Q: The target is a bacterial HYD1 signature containing ADP-ribosyltransferase family protein, with this sequence: MAEDTDKNENPETLYHYTNAEGQKAILESQKLKPSLKEQNPQDARYGDGQYLTDIKPNTKSKPQISRALVGLPYHGARFSHYIEIDVKDLDVQEGRKHVYVVKNDEDLDLSERIVSSGENTK

The starting minibinder is: QISEETRRELYNAIKAIREGNREILESFSEFIYEAARREGKDPRAVFERVLSYVKAGKLEEAVEYVVPYV

Backbone model:
């Protein structure tokens, strides 16, 4: 039979894309705030939590990342920098292609989860 | 064809550019240059045409000009 199953398993690391100021703030605080449906339902379309992606740095341009993650190609300034996050043992659900949610209504503690960070230069 | 929601979001982005939002202007420029190149058009000419509509306050015309690139 044809097997139109979802992916075998979620990735062990995922990426948070943000601007330079956001990256600095997250690295300094070691916390990532959740997107909350009550505050902005368009930022939490798959529920409350931290929104992450499997898009690897330097493989897509900022307009391409913008189109993939928000459906519109003209918000690329939000996607200039990245933080790679170890999501092992977190409640991670795929919302749609490239979009994953760590189900959570609190800040995510990154103090032992940051794998890498940098600028998307493509 | 784009959805009515996407058209409204595009209009809002163009309006933000007219109102002086530099972040949206920069992001929009990057999008236009990439999209114009994909379509075989001169990116500078396409971008300047959009800006001319914006400067003239012709925001609906700017939207319609940009739709094919979205």
């Amino acid at each position: 039979m044809a097997e139109d199953t979802d992916k075998n398993e979620n990735p062990e690391t995922l990426y948070h894309y943000t601007n330079a100021e956001g990256q600095k703030a997250i690295l300094e605080s070691q916390k990532l705030k959740p997107s909350l449906k009550e505050q902005n339902p368009q930022d939490a379309r798959y529920g409350d939590g931290q929104y992450l992606t499997d898009i690897k740095p330097n493989t897509k341009s900022k307009p391409q990342i913008s189109r993939a993650l928000v459906g519109l190609p003209y918000h690329g300034a939000r996607f200039s920098h990245y933080i790679e996050i170890d999501v092992k043992d977190l409640d991670v659900q795929e919302g749609r292609k490239h979009v994953y949610v760590v189900k959570n209504d609190e800040d995510l503690d990154l103090s032992e989860r940051i794998v890498s960070s940098g600028e998307n230069t493509k | 064809q784009i959805s009515e929601e996407t058209r409204r979001e595009l209009y809002n982005a163009i309006k933000a550019i007219r109102e002086g939002n530099r972040e949206i202007l920069e992001s929009f420029s990057e999008f236009i240059y990439e999209a114009a190149r994909r379509e075989g058009k001169d990116p500078r000419a396409v971008f300047e045409r959009v800006l001319s509509y914006v400067k003239a306050g012709k925001l609906e015309e700017a939207v319609e000009y940009v739709v094919p690139y979205v």

All structures and outcomes here come from computational predictions of the interface, not from measurements.

How does predicted binding shift, if at all, with the binder mutation E9Q?

A: It shifts sharply downward. Glu9, in the binder's first helix, packs against Leu72 in a target loop, and Gln9 does the same. Glutamine is similar in size but lacks the negative charge, so electrostatics may be involved, though the contacts don't explain the drop. The starting design remains the parent, the design on which the next variant is built.

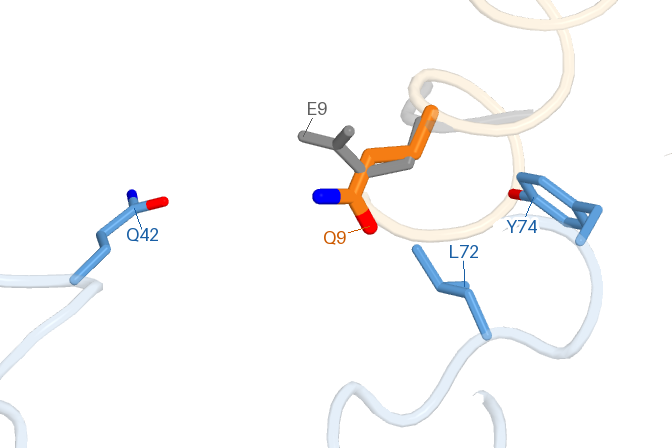
E9Q is shown with the old side chain in gray, the new one in orange, and the target's Gln42, Leu72 and Tyr74 in blue. In every panel, a dashed line is a polar contact in that particular model; some don't hold up in repeat predictions, and the text doesn't count them.

Q: Compared with the parent, does R38Y improve predicted binding?

A: No, the two are on a par. Arg38, in the binder's second helix, lies close to the target's Arg67, an unfavorable pairing of positive charges. Tyrosine removes that pairing but finds no steady partner, and the binder's Thr6 loses its packing against the target's Leu72. The changes may cancel, or the repulsion may matter little. Arg38 stays.

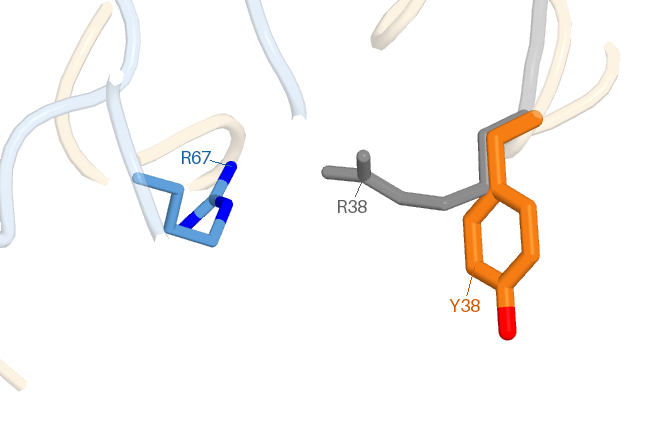
R38Y is shown near the target's Arg67.

Q: Where does the prediction put E23F: stronger binder, weaker binder or no change?

A: Weaker binder. Glu23, in the second helix, rests against the target's Ala77, whereas phenylalanine only grazes it. A large hydrophobic ring needs a surface to cover, and it apparently fits this spot less well than the flexible, polar glutamate. The mutation is dropped.

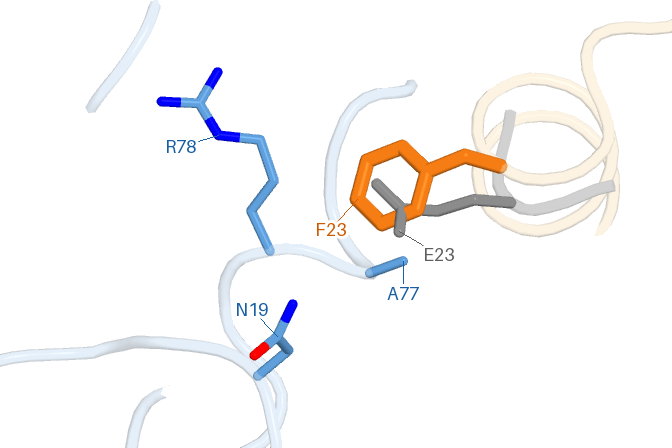
E23F is shown with the target's Asn19, Ala77 and Arg78.

Q: If F28H were the only difference from the parent, would predicted binding remain the same?

A: No, it would decrease greatly. Phe28, also in the second helix, packs against Tyr74 in the target loop. With histidine, the binder can no longer be placed on the target with confidence, so there are no reliable new contacts to describe. Histidine is aromatic too, but smaller and more polar, which suggests that the position needs a hydrophobic ring. Phe28 is kept.

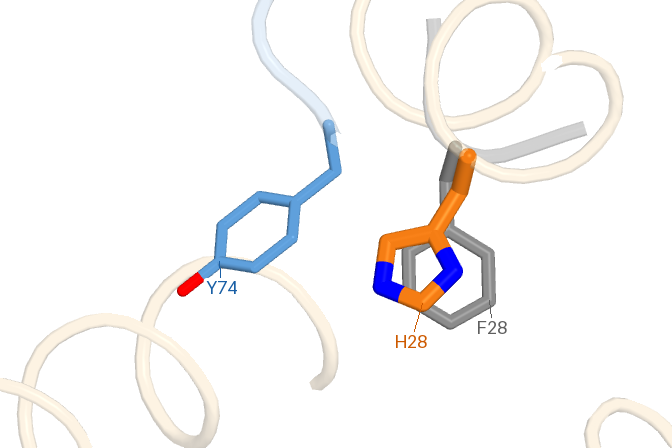
F28H is shown beside the target's Tyr74.

Q: Does A13T reduce predicted binding?

A: Yes, it reduces it. Ala13, in the first helix, lies against the target's Tyr74, and so does Thr13, so no lost contact accounts for the result. Threonine adds a hydroxyl and a branch near the backbone, which may crowd the tyrosine, and it generally suits a helix less well. The parent keeps alanine.

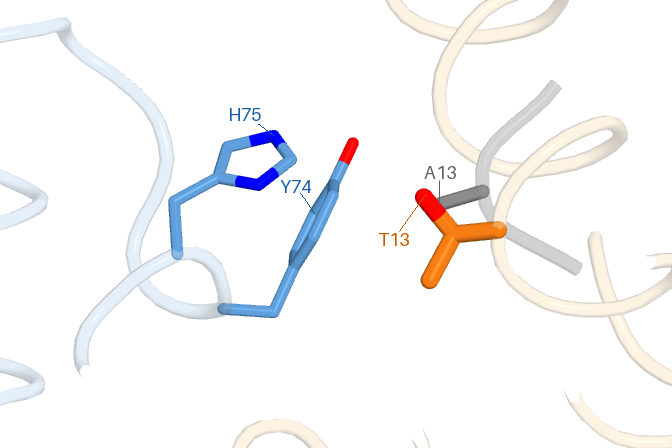
A13T is shown with the target's Tyr74 and His75.

Q: Which way, if any, does V70I shift predicted binding?

A: It shifts upward. Val70, the binder's C-terminal residue, sits in a loop, packs against the target's Pro73 and makes a backbone hydrogen bond with its Arg67. Isoleucine, one carbon larger, keeps the Pro73 contact and also reaches Tyr74, although the hydrogen bond is absent from this model. The extra nonpolar contact may be what helps. This variant becomes the parent.

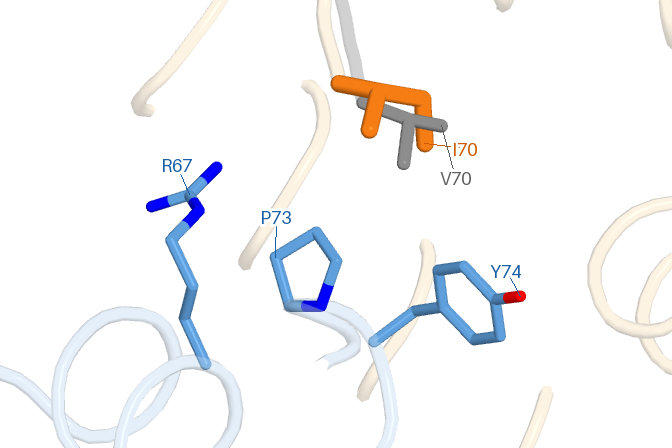
V70I is shown with the target's Arg67, Pro73 and Tyr74.

Q: With Ile70 in place, does E9Q improve predicted binding?

A: No, it declines. In this parent, Glu9 packs against the target's Leu72 and also makes a backbone hydrogen bond with its Tyr74. Gln9 retains only the packing. The lost bond may contribute, but it cannot explain the earlier drop, where the parent had no such bond. Glu9 stays.

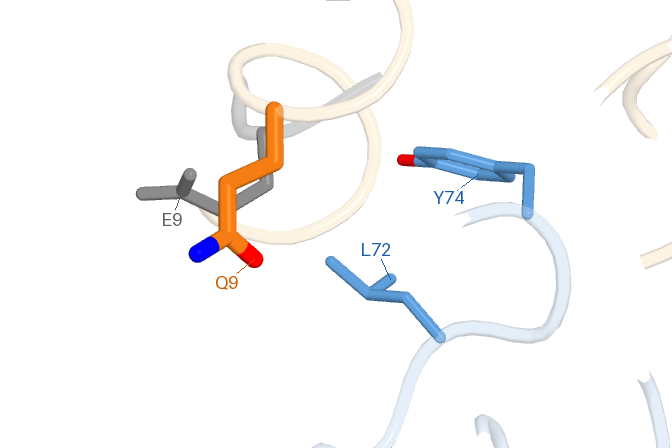
E9Q is shown in the Ile70 parent, with the target's Leu72 and Tyr74.

Q: Is L25F predicted to be a stronger binder, a weaker binder or no different?

A: No different. Position 25 is in the second helix, and neither leucine nor phenylalanine makes steady contact with the target from there. The larger hydrophobic side chain seems to be tolerated without adding to the interface, and it is not carried forward.

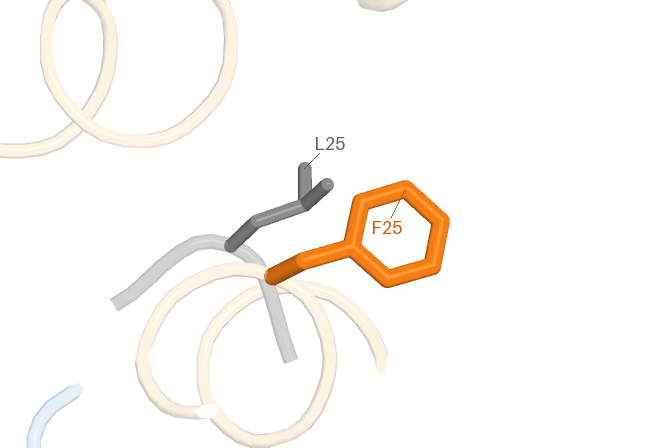
L25F is shown with no target residue close enough to be drawn.

Q: With F31E as the only change, would predicted binding stay the same?

A: No, it would fall steeply. In this parent, Phe31 of the second helix packs against the target's Pro73 and Tyr74. The glutamate variant has no dependable modelled position on the target. A carboxylate favors water or polar partners, and is probably a poor substitute for a phenyl ring against proline and tyrosine rings. Phe31 remains.

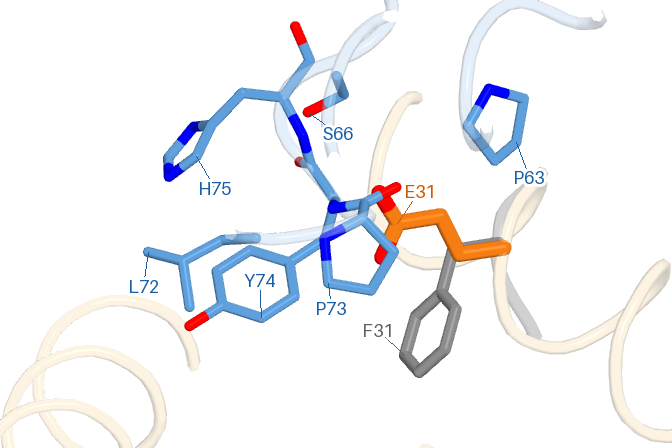
F31E, laid onto the parent's pose, is shown with the target's Pro63, Leu72, Pro73, Tyr74 and His75.

Q: Is I24L expected to reduce binding?

A: No, it is expected to increase it. Both isoleucine and leucine at this second-helix position only brush the target's Tyr74 and His75, and the binder's nearby Ser27 stops packing against His75. These contacts don't explain the gain. Leucine branches farther from the backbone and generally favors a helix more, so it may help the binder settle against the loop. The new parent carries both Leu24 and Ile70.

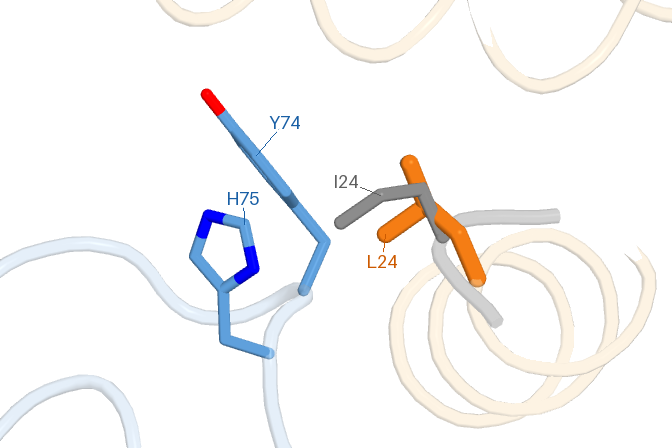
I24L is shown near the target's Tyr74 and His75.

Q: How does predicted binding shift with I70V, which restores the original valine?

A: It doesn't shift appreciably. Here both residues make the backbone hydrogen bond with the target's Arg67 and pack against Pro73, while only isoleucine reaches Tyr74. That extra contact appears dispensable once Leu24 is present, so the earlier advantage of isoleucine seems to depend on the rest of the binder. Ile70 stays in the parent.

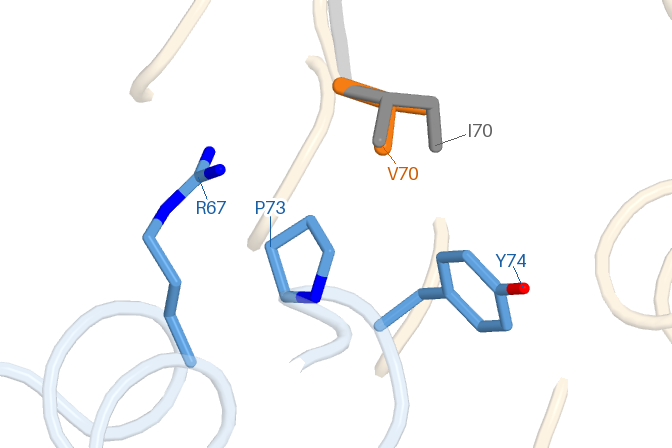
I70V is shown with the target's Arg67, Pro73 and Tyr74.

Q: In the parent with Leu24 and Ile70, does E9Q improve predicted binding?

A: No, it is on a par. Glu9 now hydrogen-bonds with the target's Tyr74 and His75 as well as packing against Leu72. Gln9 keeps the packing and has a backbone hydrogen bond with Tyr74, but loses His75. The same mutation has thus been very costly, costly and neutral in different parents, a pattern the contacts don't fully explain. Glutamine never comes out ahead, and Glu9 is retained.

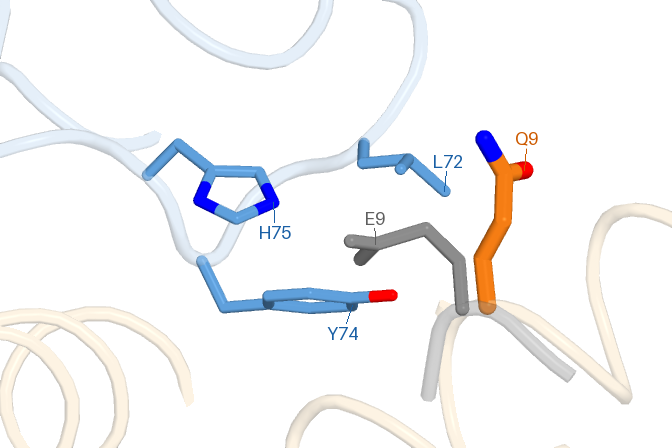
E9Q is shown in the Leu24 and Ile70 parent, with the target's Leu72, Tyr74 and His75.

Q: Which predicted bin does L10Q fall into: stronger, weaker or unchanged?

A: Weaker, by a wide margin. Leu10, in the first helix, packs against the target's Tyr74 and makes a backbone hydrogen bond with it. With glutamine, the prediction settles on no trustworthy arrangement of the complex. Glutamine offers the same backbone groups, so the likelier cause is a polar amide replacing a nonpolar side chain against the tyrosine ring. Leu10 stays.

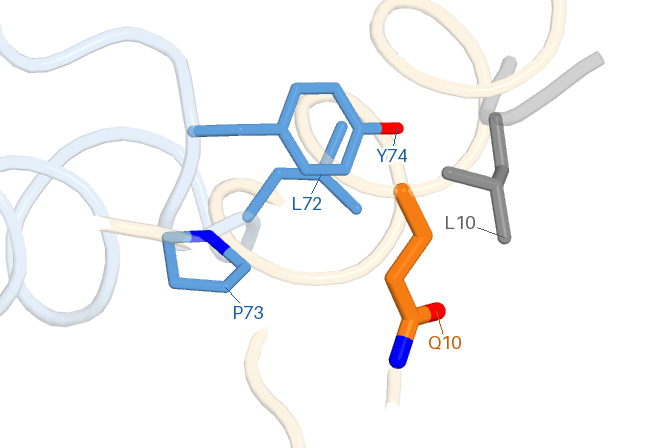
L10Q, laid onto the parent's pose, is shown with the target's Leu72, Pro73 and Tyr74.

Q: If F31Y were the sole difference from the parent, would predicted binding be unchanged?

A: No, it would decrease. Phe31 here packs against the target's Pro63, Pro73 and Tyr74, and Tyr31 touches the same residues. The added hydroxyl gains no hydrogen bond with the target, so it may be an awkward polar group in a nonpolar site. That would fit the larger loss with charged glutamate. Phenylalanine is kept.

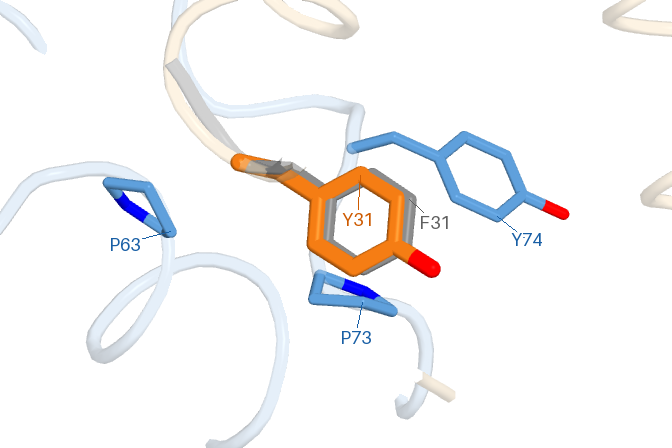
F31Y is shown with the target's Pro63, Pro73 and Tyr74.

Q: Does E5R lower predicted binding?

A: No, it holds. Glu5, early in the first helix, makes only glancing contact with the target's Gln42 and Arg45. Arginine forms a hydrogen bond with Gln42 but also brings a positive charge close to Arg45. The benefit and the penalty may offset each other, and the parent keeps Glu5.

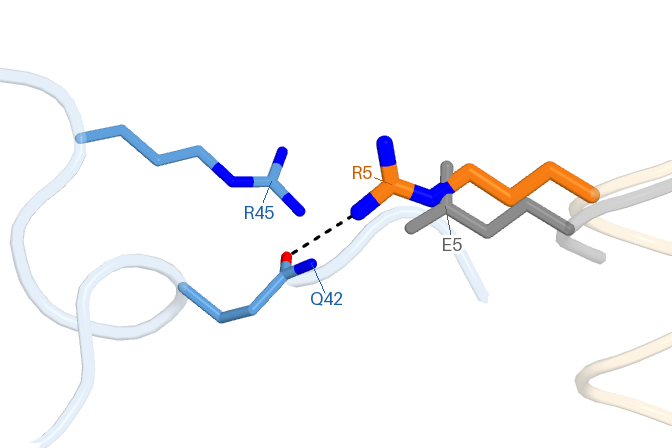
E5R is shown with the target's Gln42 and Arg45.

Q: What shift in predicted binding, if any, comes with F31L?

A: A large downward one. Leu31 still touches the target's Pro63, Pro73 and Tyr74, but the binder's Ser27 rearranges. Its hydrogen bond moves from the backbone of the target's Tyr74 to that of Ala77, and it packs against His75 instead of Gly76 and Ala77. Leucine is hydrophobic, but smaller and not flat, so it may fill the site less well and let the helix shift. Taken with glutamate and tyrosine, this suggests that both ring shape and nonpolar character matter. Phe31 stays.

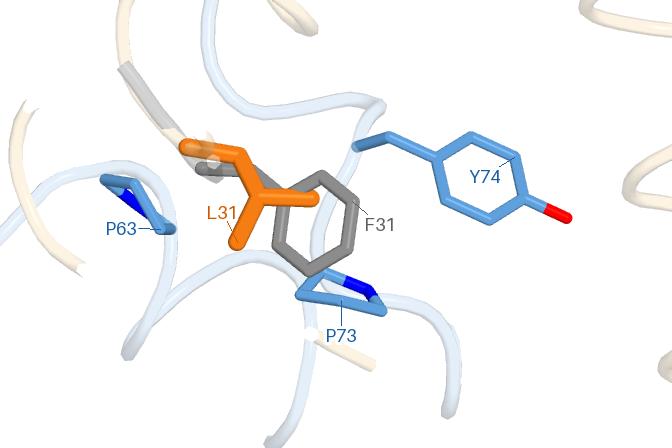
F31L is shown with the target's Pro63, Pro73 and Tyr74.

Q: Which design comes out best overall?

A: The one carrying I24L/V70I, which is predicted to bind better than the starting design and has a confidently modelled interface. Its sequence is: QISEETRRELYNAIKAIREGNRELLESFSEFIYEAARREGKDPRAVFERVLSYVKAGKLEEAVEYVVPYI

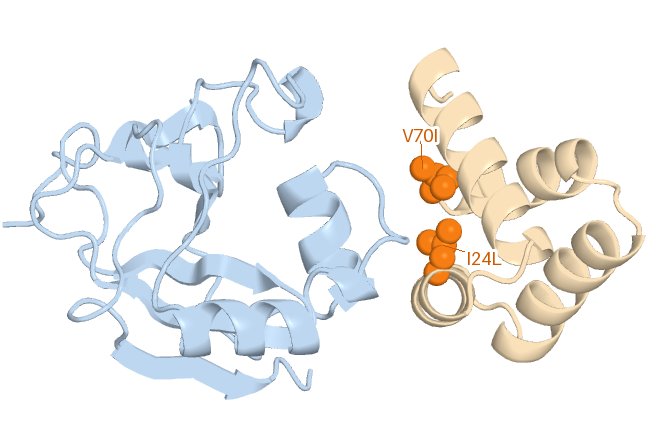
The whole final complex is shown with the target in pale blue, the binder in pale orange and the side chains changed by I24L/V70I as orange spheres.

Q: What does this target want from a binder?

A: The predictions favor a close, mostly nonpolar fit around the target loop from Leu72 to His75, above all Tyr74. The binder's Leu10, Phe28 and Phe31 appear to carry that fit, with Phe31 also covering the target's Pro63 and Pro73. They favor leucine at binder position 10, phenylalanine at 28 and 31, and a small alanine at 13. Leucine is preferred to isoleucine at 24, and with it either isoleucine or valine serves at 70.

Around that core, glutamate is the safer choice at binder positions 9 and 23. The model also has the binder's Ser27 hydrogen-bonded to the backbone of the target's Tyr74, Glu30 in a salt bridge with Lys62, and Glu34 hydrogen-bonded to Ser61, though no variant tests those positions.

The predictions argue against polar or charged replacements next to the target's Tyr74 at binder positions 10, 13, 28 and 31, against trading the ring at 31 for leucine, and against a bulky aromatic at 23. The mutations tried at 5, 25 and 38, outside the nonpolar core of the interface, bring no predicted gain.